# Editing a minibinder against a Bacillales group-specific protein

The target is a group-specific protein from Bacillales.

Target sequence: MYKQLSSGVKISITRSISTSFELYLASIGWDDNKFSMEEFMKIWQQYFTENAAWFDKVPQDVLLSQEFHEELAQKIDEVIAKILSEKPTKKQIDSIEKMQKKLGTNFTYECKAEAAYVEQQLKEQITKED

Starting binder, the first baseline: MSEEELLKELFKSLEEELSKSSSKFSKEIKELLKEIIDALERGELKPADALFLIIMLFFMFKLFSAIERRIRERRRRKRRRRRRRRR

Co-folded model of the target and the binder:
Amino acid sequence: MYKQLSSGVKISITRSISTSFELYLASIGWDDNKFSMEEFMKIWQQYFTENAAWFDKVPQDVLLSQEFHEELAQKIDEVIAKILSEKPTKKQIDSIEKMQKKLGTNFTYECKAEAAYVEQQLKEQITKED
Amino acid sequence: MSEEELLKELFKSLEEELSKSSSKFSKEIKELLKEIIDALERGELKPADALFLIIMLFFMFKLFSAIERRIRERRRRKRRRRRRRRR
Repeated sequence: MYKQLSSGVKISITRSISTSFELYLASIGWDDNKFSMEEFMKIWQQYFTENAAWFDKVPQDVLLSQEFHEELAQKIDEVIAKILSEKPTKKQIDSIEKMQKKLGTNFTYECKAEAAYVEQQLKEQITKED
Repeated sequence: MSEEELLKELFKSLEEELSKSSSKFSKEIKELLKEIIDALERGELKPADALFLIIMLFFMFKLFSAIERRIRERRRRKRRRRRRRRR
């Protein structure tokens, strides 16, 4: 049933997953010791309109089906796995290396999304010290 | 069948799936789902609004659960790689 949905609906679902993932991980500093349902619900509520944008475009009989719920859960997992597998860009690596030399820090990162978080934190630290 | 009956069947299906989860988050989602169904049965909530809330809660729960699982799996693989390199 998920496969028969329009491209616009599928894109909207993927965007909601990736945005919520990235915002939440940034809010807890990519630290799994800081997992918090309360923090995740805050992020979810803040972006609720965007996260719900696809709902009205899915037929009610599809929304009620068990097949759709299983396919949606599979899609969520696939998008998260893809985000975690994407390598940092050369631009991100070079930018982080330069800032870390200036600050004397040695933060690590393994994927593009984590690198984006680290880069933002380093930029903020530089501004604060200047 | 009535929209209310279809929604109750959806609720039972999701409740069963939540019961299979080891997430401490799943208990709170079950309570919210029950509140939605109770409000529907009292006529305080329209079936279309109940469907919307149930689907959004399901989406939120699956997303949070997948994030936790995937991030913890990544941490475990990283720890195993470090141990093997030390040897």

All structures and binding outcomes here come from a model; none is measured.

## 1. What do M60W, R69Q, R74K and R81Y do to the binder?

Prediction: The candidate comes out far behind the baseline. Binder W60 adds contact with target M37, but the arginine replacements remove salt bridges to target D77, E110 and E114. Losing those charge pairs is a plausible cause, although no edit is isolated.

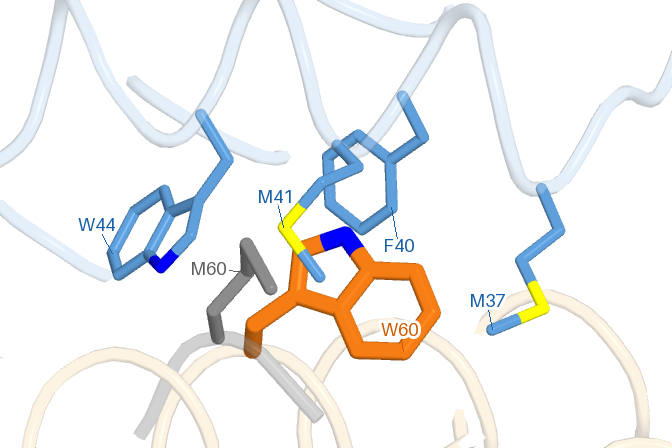
M60W beside target M37, F40, M41 and W44, with the old side chain gray, the new orange and target residues blue. Only one of the repeated predictions is pictured each time, with dashes for its possible hydrogen bonds; the description keeps to bonds found in a majority of the models.

## 2. How does L51I fare?

Prediction: It underperforms in silico. In the binder's third helix, L51 rests against target F55, Q60, L63 and L64; isoleucine keeps only L64. Both side chains are equally large and nonpolar, so the position of the branch probably matters.

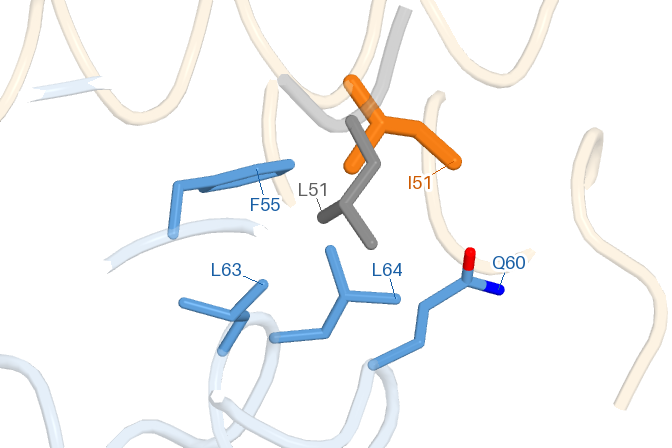
L51I with target F55, Q60, L63 and L64.

## 3. What does F25W change?

Prediction: The candidate is about level with the baseline, which stays. Either ring on the binder's second helix touches target M37, and the larger one finds no additional partner.

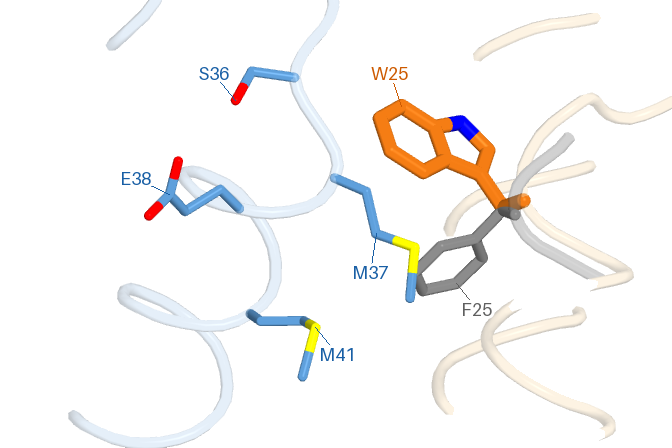
F25W near target M37 and M41.

## 4. What follows from L51I, F59I, M60E and F64Y?

Prediction: This candidate is less likely to bind, by the model. The binder shifts, with position 59 losing target S16, I17, W54 and I76, and positions 60 and 64 both leaving target F40. Thinner nonpolar packing may be responsible, but L51I already underperforms alone, so the others cannot be judged separately.

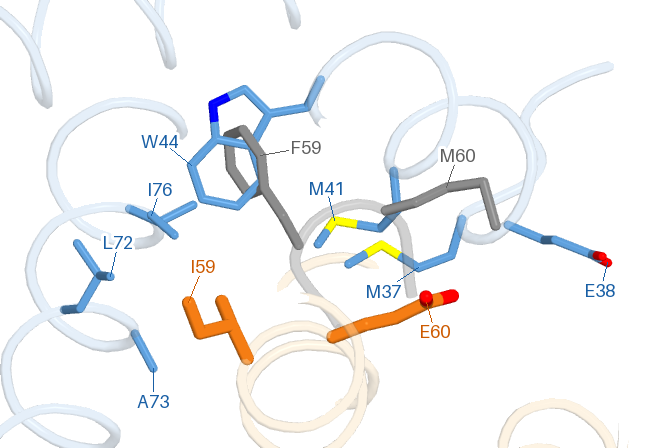
F59I and M60E near target M41, W44 and L72, with the old binder laid onto the new pose.

## 5. How do E28R, L51Q, K62T and L63Q compare?

Prediction: They fall far behind, and the model cannot place the binder reliably. In the baseline, binder L51 meets the patch around target F55, while binder L63 sits against target I17, F40, W44 and I76. Polar glutamines probably suit these oily surfaces poorly, though the other edits may contribute.

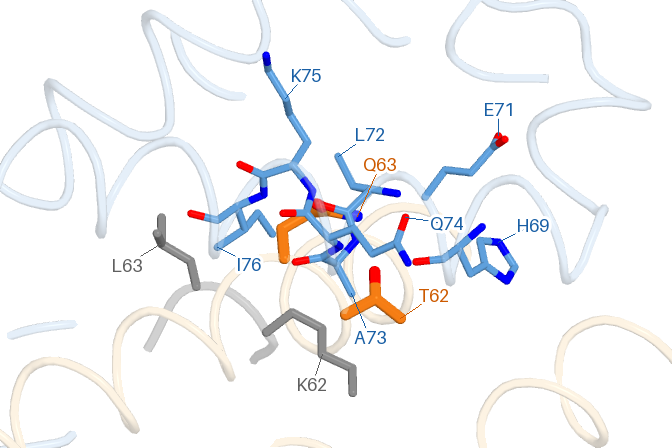
L63Q and K62T laid onto the earlier pose, near target L72, A73 and I76.

## 6. What about L10P, M56I, F58L and R75K?

Prediction: The result is roughly a tie, and the baseline stands. Binder P10 keeps target L64 and H69, despite proline's tendency to disrupt helices. Binder I56 settles against target W44 and F48, and L58 against target L72, A73 and I76, while K75 loses the salt bridge to target D32. Gains and losses may cancel.

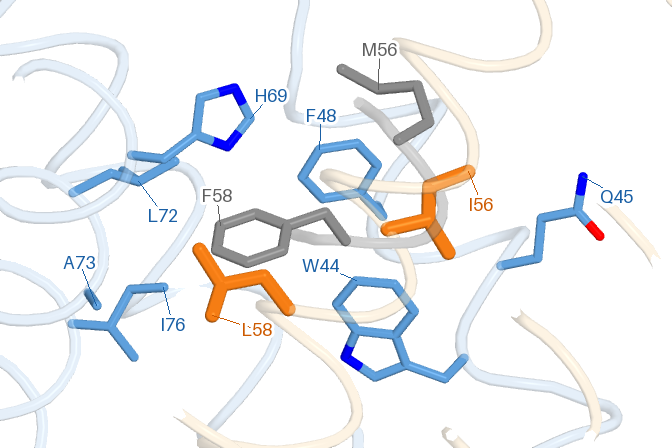
M56I and F58L with target W44, F48, L72 and I76.

## 7. Does S13I make a difference?

Prediction: Little changes in silico, so S13 stays. This first-helix position trades a hydrogen bond to target Q66 for packing against the same residue, suggesting that the bond is dispensable.

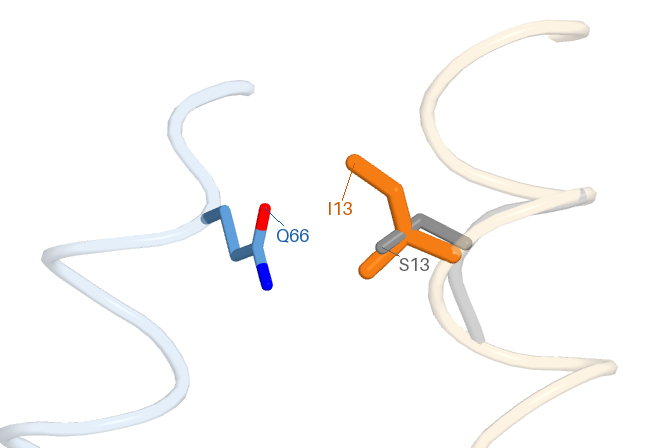
S13I beside target Q66.

## 8. Where do L6K, F52L, F59I and E68M lead?

Prediction: The candidate comes out behind. Binder K6 and M68 still touch target L64 and F35, respectively. However, binder L52 loses target A52, and I59 loses target S16 and I17. The smaller side chains may leave space that the phenylalanine rings fill.

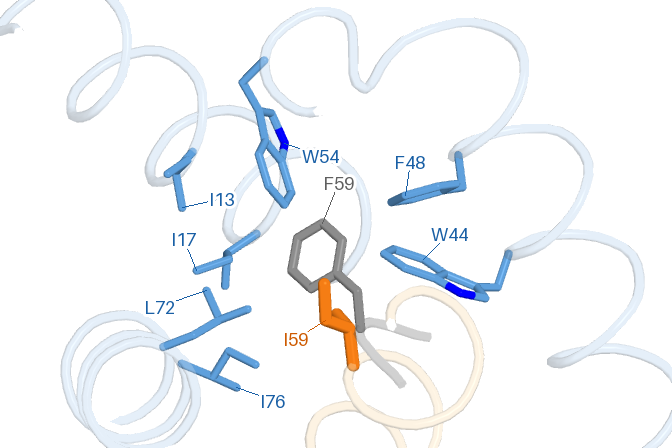
F59I among target I17, W44, W54, L72 and I76.

## 9. What happens with L51V, L63F, E68N and R81L?

Prediction: Binding is much less likely, by the model. Binder F63 reaches further, adding target S20, F21 and I80. Meanwhile V51 loses target Q60, N68 leaves target F35, and L81 gives up the salt bridge to target E110. These losses, or crowding by the new ring, could outweigh the wider contact.

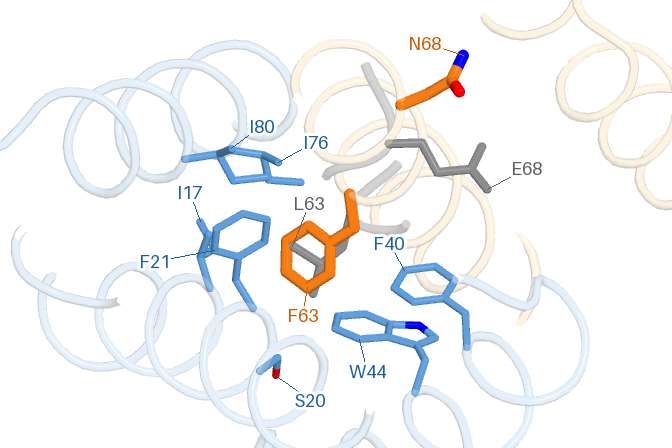
L63F and E68N with target F21, F40, W44 and I80.

## 10. How do L7R, L14V, F52Y and M60N fare?

Prediction: They underperform badly, with no dependable placement on the target. Binder L7 and L14 only graze it in the baseline, whereas F52 lies against target F48, A52 and F55, and M60 against target F40, M41 and W44. The edits at these better-packed positions are the likelier causes.

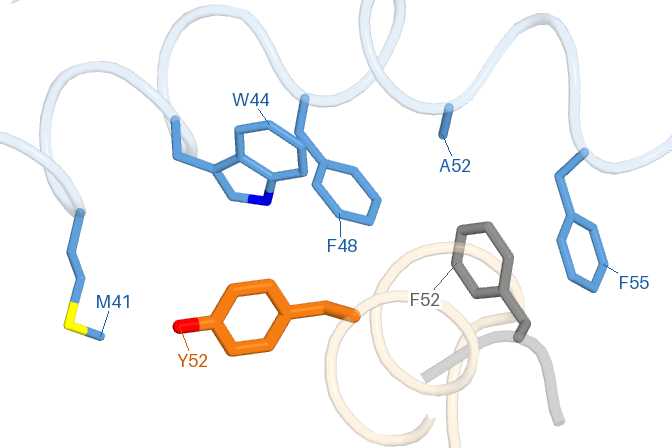
F52Y laid onto the earlier pose, near target F48, A52 and F55.

## 11. What does I55R do?

Prediction: It comes out far behind. Binder I55 nestles among target W54, F55, L63 and H69. Arginine instead hydrogen-bonds to target H69 and the backbone of target L64, and neighbouring binder L51 loses target F55 and Q60. The new bonds apparently cannot repay the cost of disrupting a nonpolar cluster with a long, charged side chain.

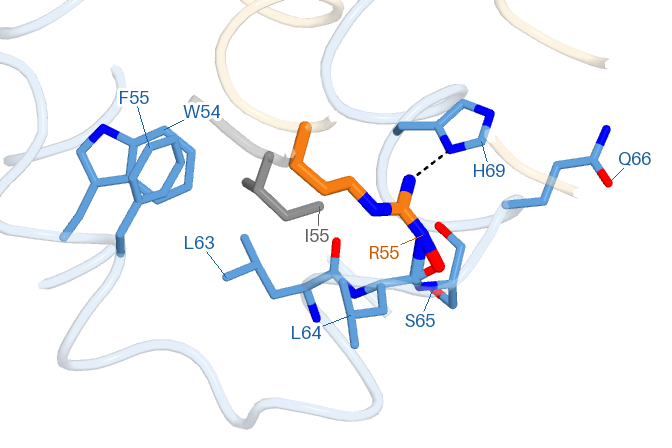
I55R with target W54, F55, L64 and H69.

## 12. And M60D?

Prediction: The candidate is far less likely to bind, by the model, which finds no trustworthy arrangement for the complex. Methionine lies along target F40, M41 and W44. Aspartate may be too short either to replace that packing or to bring its charge to a polar partner.

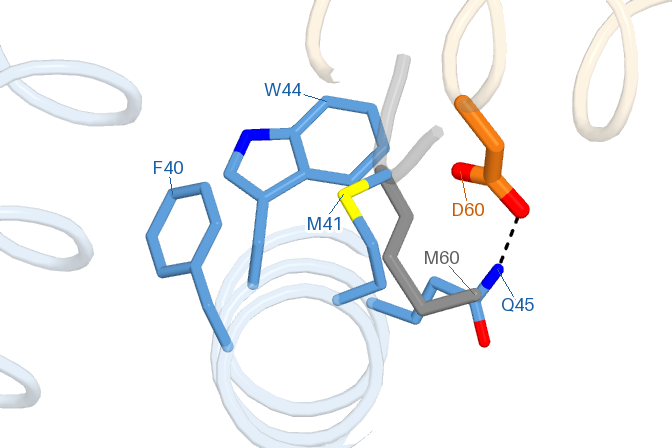
M60D near target F40, M41, W44 and Q45.

## 13. What comes of E3R, L10H, K62V and I71L?

Prediction: The combination underperforms in silico. Binder R3 remains peripheral, H10 adds a hydrogen bond to target H69, and V62 adds target I76. Binder L71 exchanges target F21 for D32, perhaps a poorer neighbour for a nonpolar group. These mixed contacts offer no clear explanation.

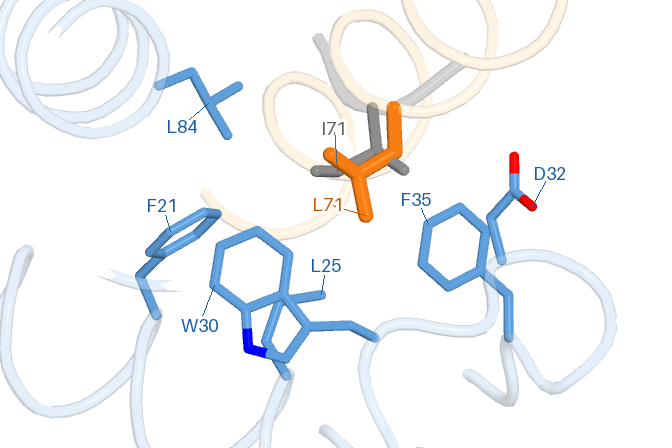
I71L among target F21, L25, D32, F35 and L84.

## 14. How does F58S compare?

Prediction: It comes out ahead and becomes the baseline, replacing the starting binder. Binder F58 leans on target H69 and L72, while serine only brushes H69. The contacts do not explain the gain; possibly a small polar group fits beside the histidine more comfortably than a bulky one.

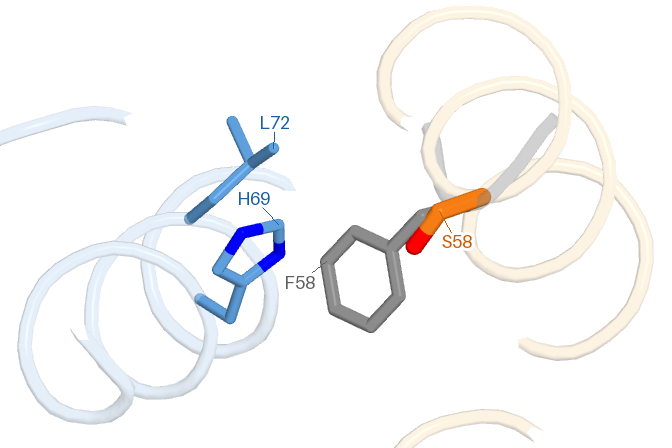
F58S beside target H69 and L72.

## 15. What do F52E, F59W, F64L and I71L bring?

Prediction: The candidate falls far behind the new baseline. Binder E52 loses target F48 and A52, and W59 gains target I13 but loses I17 and I76. Binder L64 leaves target Y24, while L71 leaves target F21 and L84. Packing erodes along the third helix, which probably accounts for the drop.

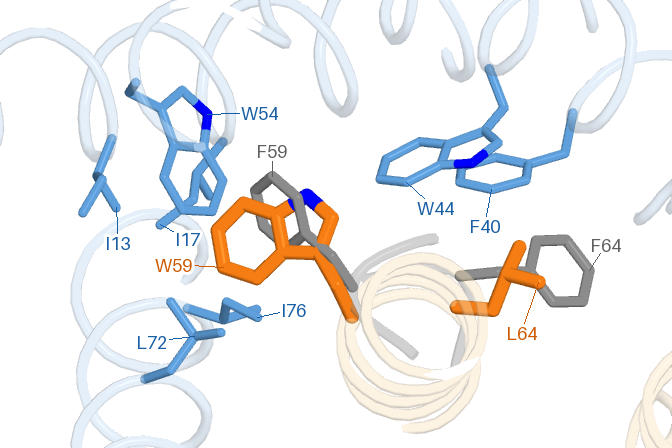
F59W and F64L with target I13, F40, W44 and W54.

## 16. What about I29L, F52L, I67V and R72Q?

Prediction: They underperform by a wide margin. Binder L52 loses target A52, and V67 trades target Y24 and F40 for F35. Neither L29 nor Q72 holds a lasting contact with the target. Several modest packing losses may add up.

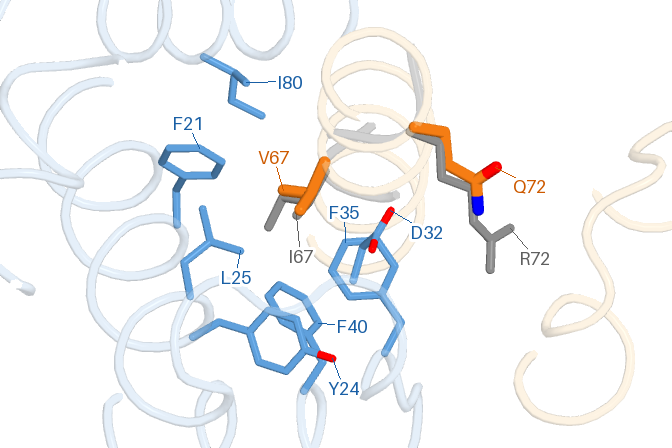
I67V and R72Q near target F21, Y24, F35 and F40.

## 17. Where do M60E, F64Y, R75K and R84Y lead?

Prediction: This candidate outperforms the baseline in silico, and all four edits carry forward. Binder E60 still lies against target M41 and W44 and now hydrogen-bonds to target Q45. Binder Y64 keeps only target M37, K75 touches target D32 without the former salt bridge, and Y84 has no stable partner.

Glutamate is one carbon longer than aspartate, which may let it both pack and reach Q45. Still, no edit can take sole credit. M60E and F64Y also appear in candidate 4, which comes out behind, so their company seems to matter.

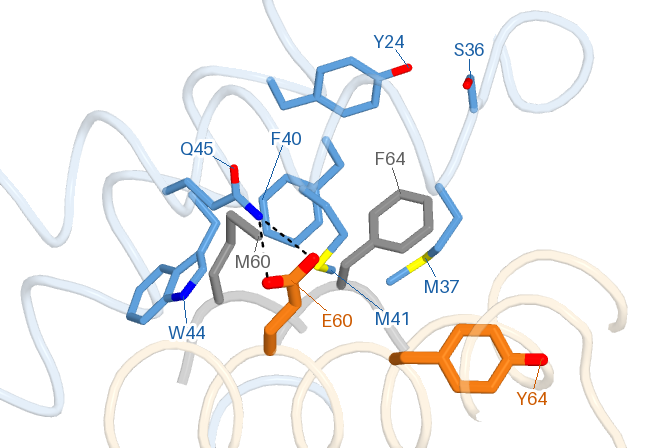
M60E and F64Y with target M37, M41, W44 and Q45.

## 18. What does R81K change?

Prediction: It is about as likely to bind, by the model, and the baseline keeps R81. Lysine preserves the salt bridge to target E110, suggesting that either positive side chain serves here.

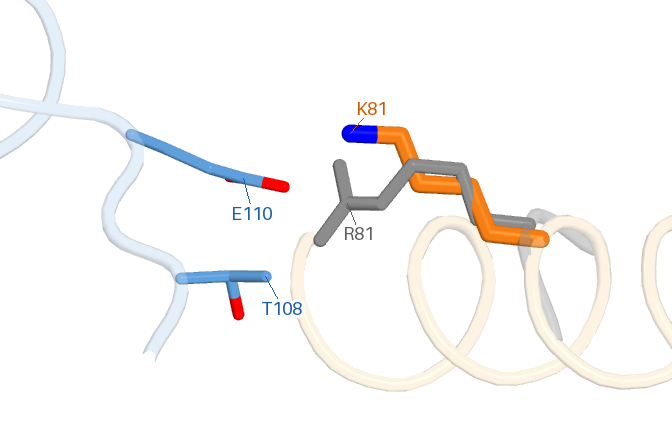
R81K beside target T108 and E110.

## 19. How does R74A fare?

Prediction: It comes out far behind, and the binder's placement becomes uncertain. In the baseline, R74 lies against target W30 and forms salt bridges with target D32, E110 and E114. Alanine has neither the reach nor the charge, so this lone edit points to R74 as an anchor.

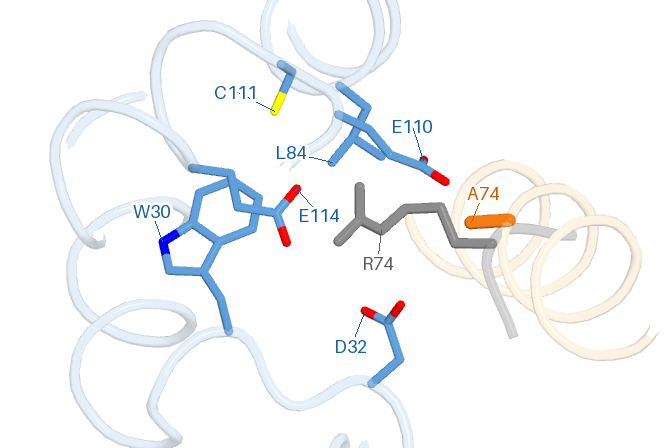
R74A laid onto the earlier pose, near target W30, D32, E110 and E114.

## What does this target want from a binder?

The best design in the prediction is candidate 17, carrying F58S, M60E, F64Y, R75K and R84Y.

Final sequence: MSEEELLKELFKSLEEELSKSSSKFSKEIKELLKEIIDALERGELKPADALFLIIMLSFEFKLYSAIERRIRERKRRKRRRRRYRRR

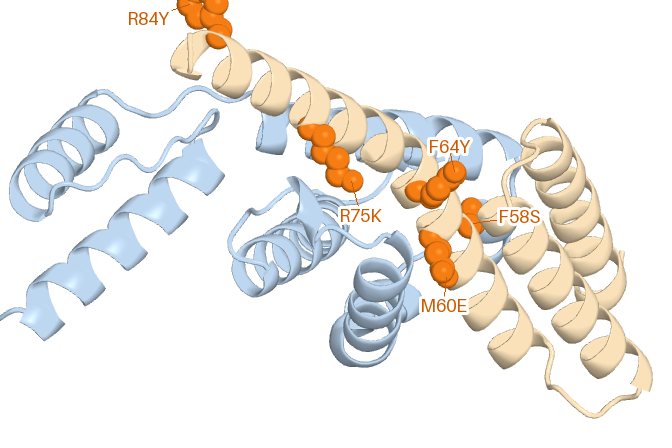
The final complex, with the target pale blue, the binder pale orange and side chains that differ from the start as orange spheres.

The predictions favor a long third helix with a well-fitted nonpolar face. Binder L51, F52 and I55 cover the region around target F55, while binder F59, L63 and I67 follow the surface formed by target W54, W44, F40 and F21. Single edits support leucine at 51 and isoleucine at 55; evidence for the others comes from combinations.

Further along, the predictions favor long, positive side chains facing the target's acids, above all binder R74. Binder R69 and R70 pair with target D77, and position 81 accepts arginine or lysine. Polar residues also suit particular places: in the final model, binder S58 hydrogen-bonds to target H69, and E60 to target Q45.

By the model, the edits to avoid are arginine at 55, aspartate at 60, isoleucine at 51 and alanine at 74. Every combination that replaces binder F52 or F59 also comes out behind, so keeping those rings is the safer choice.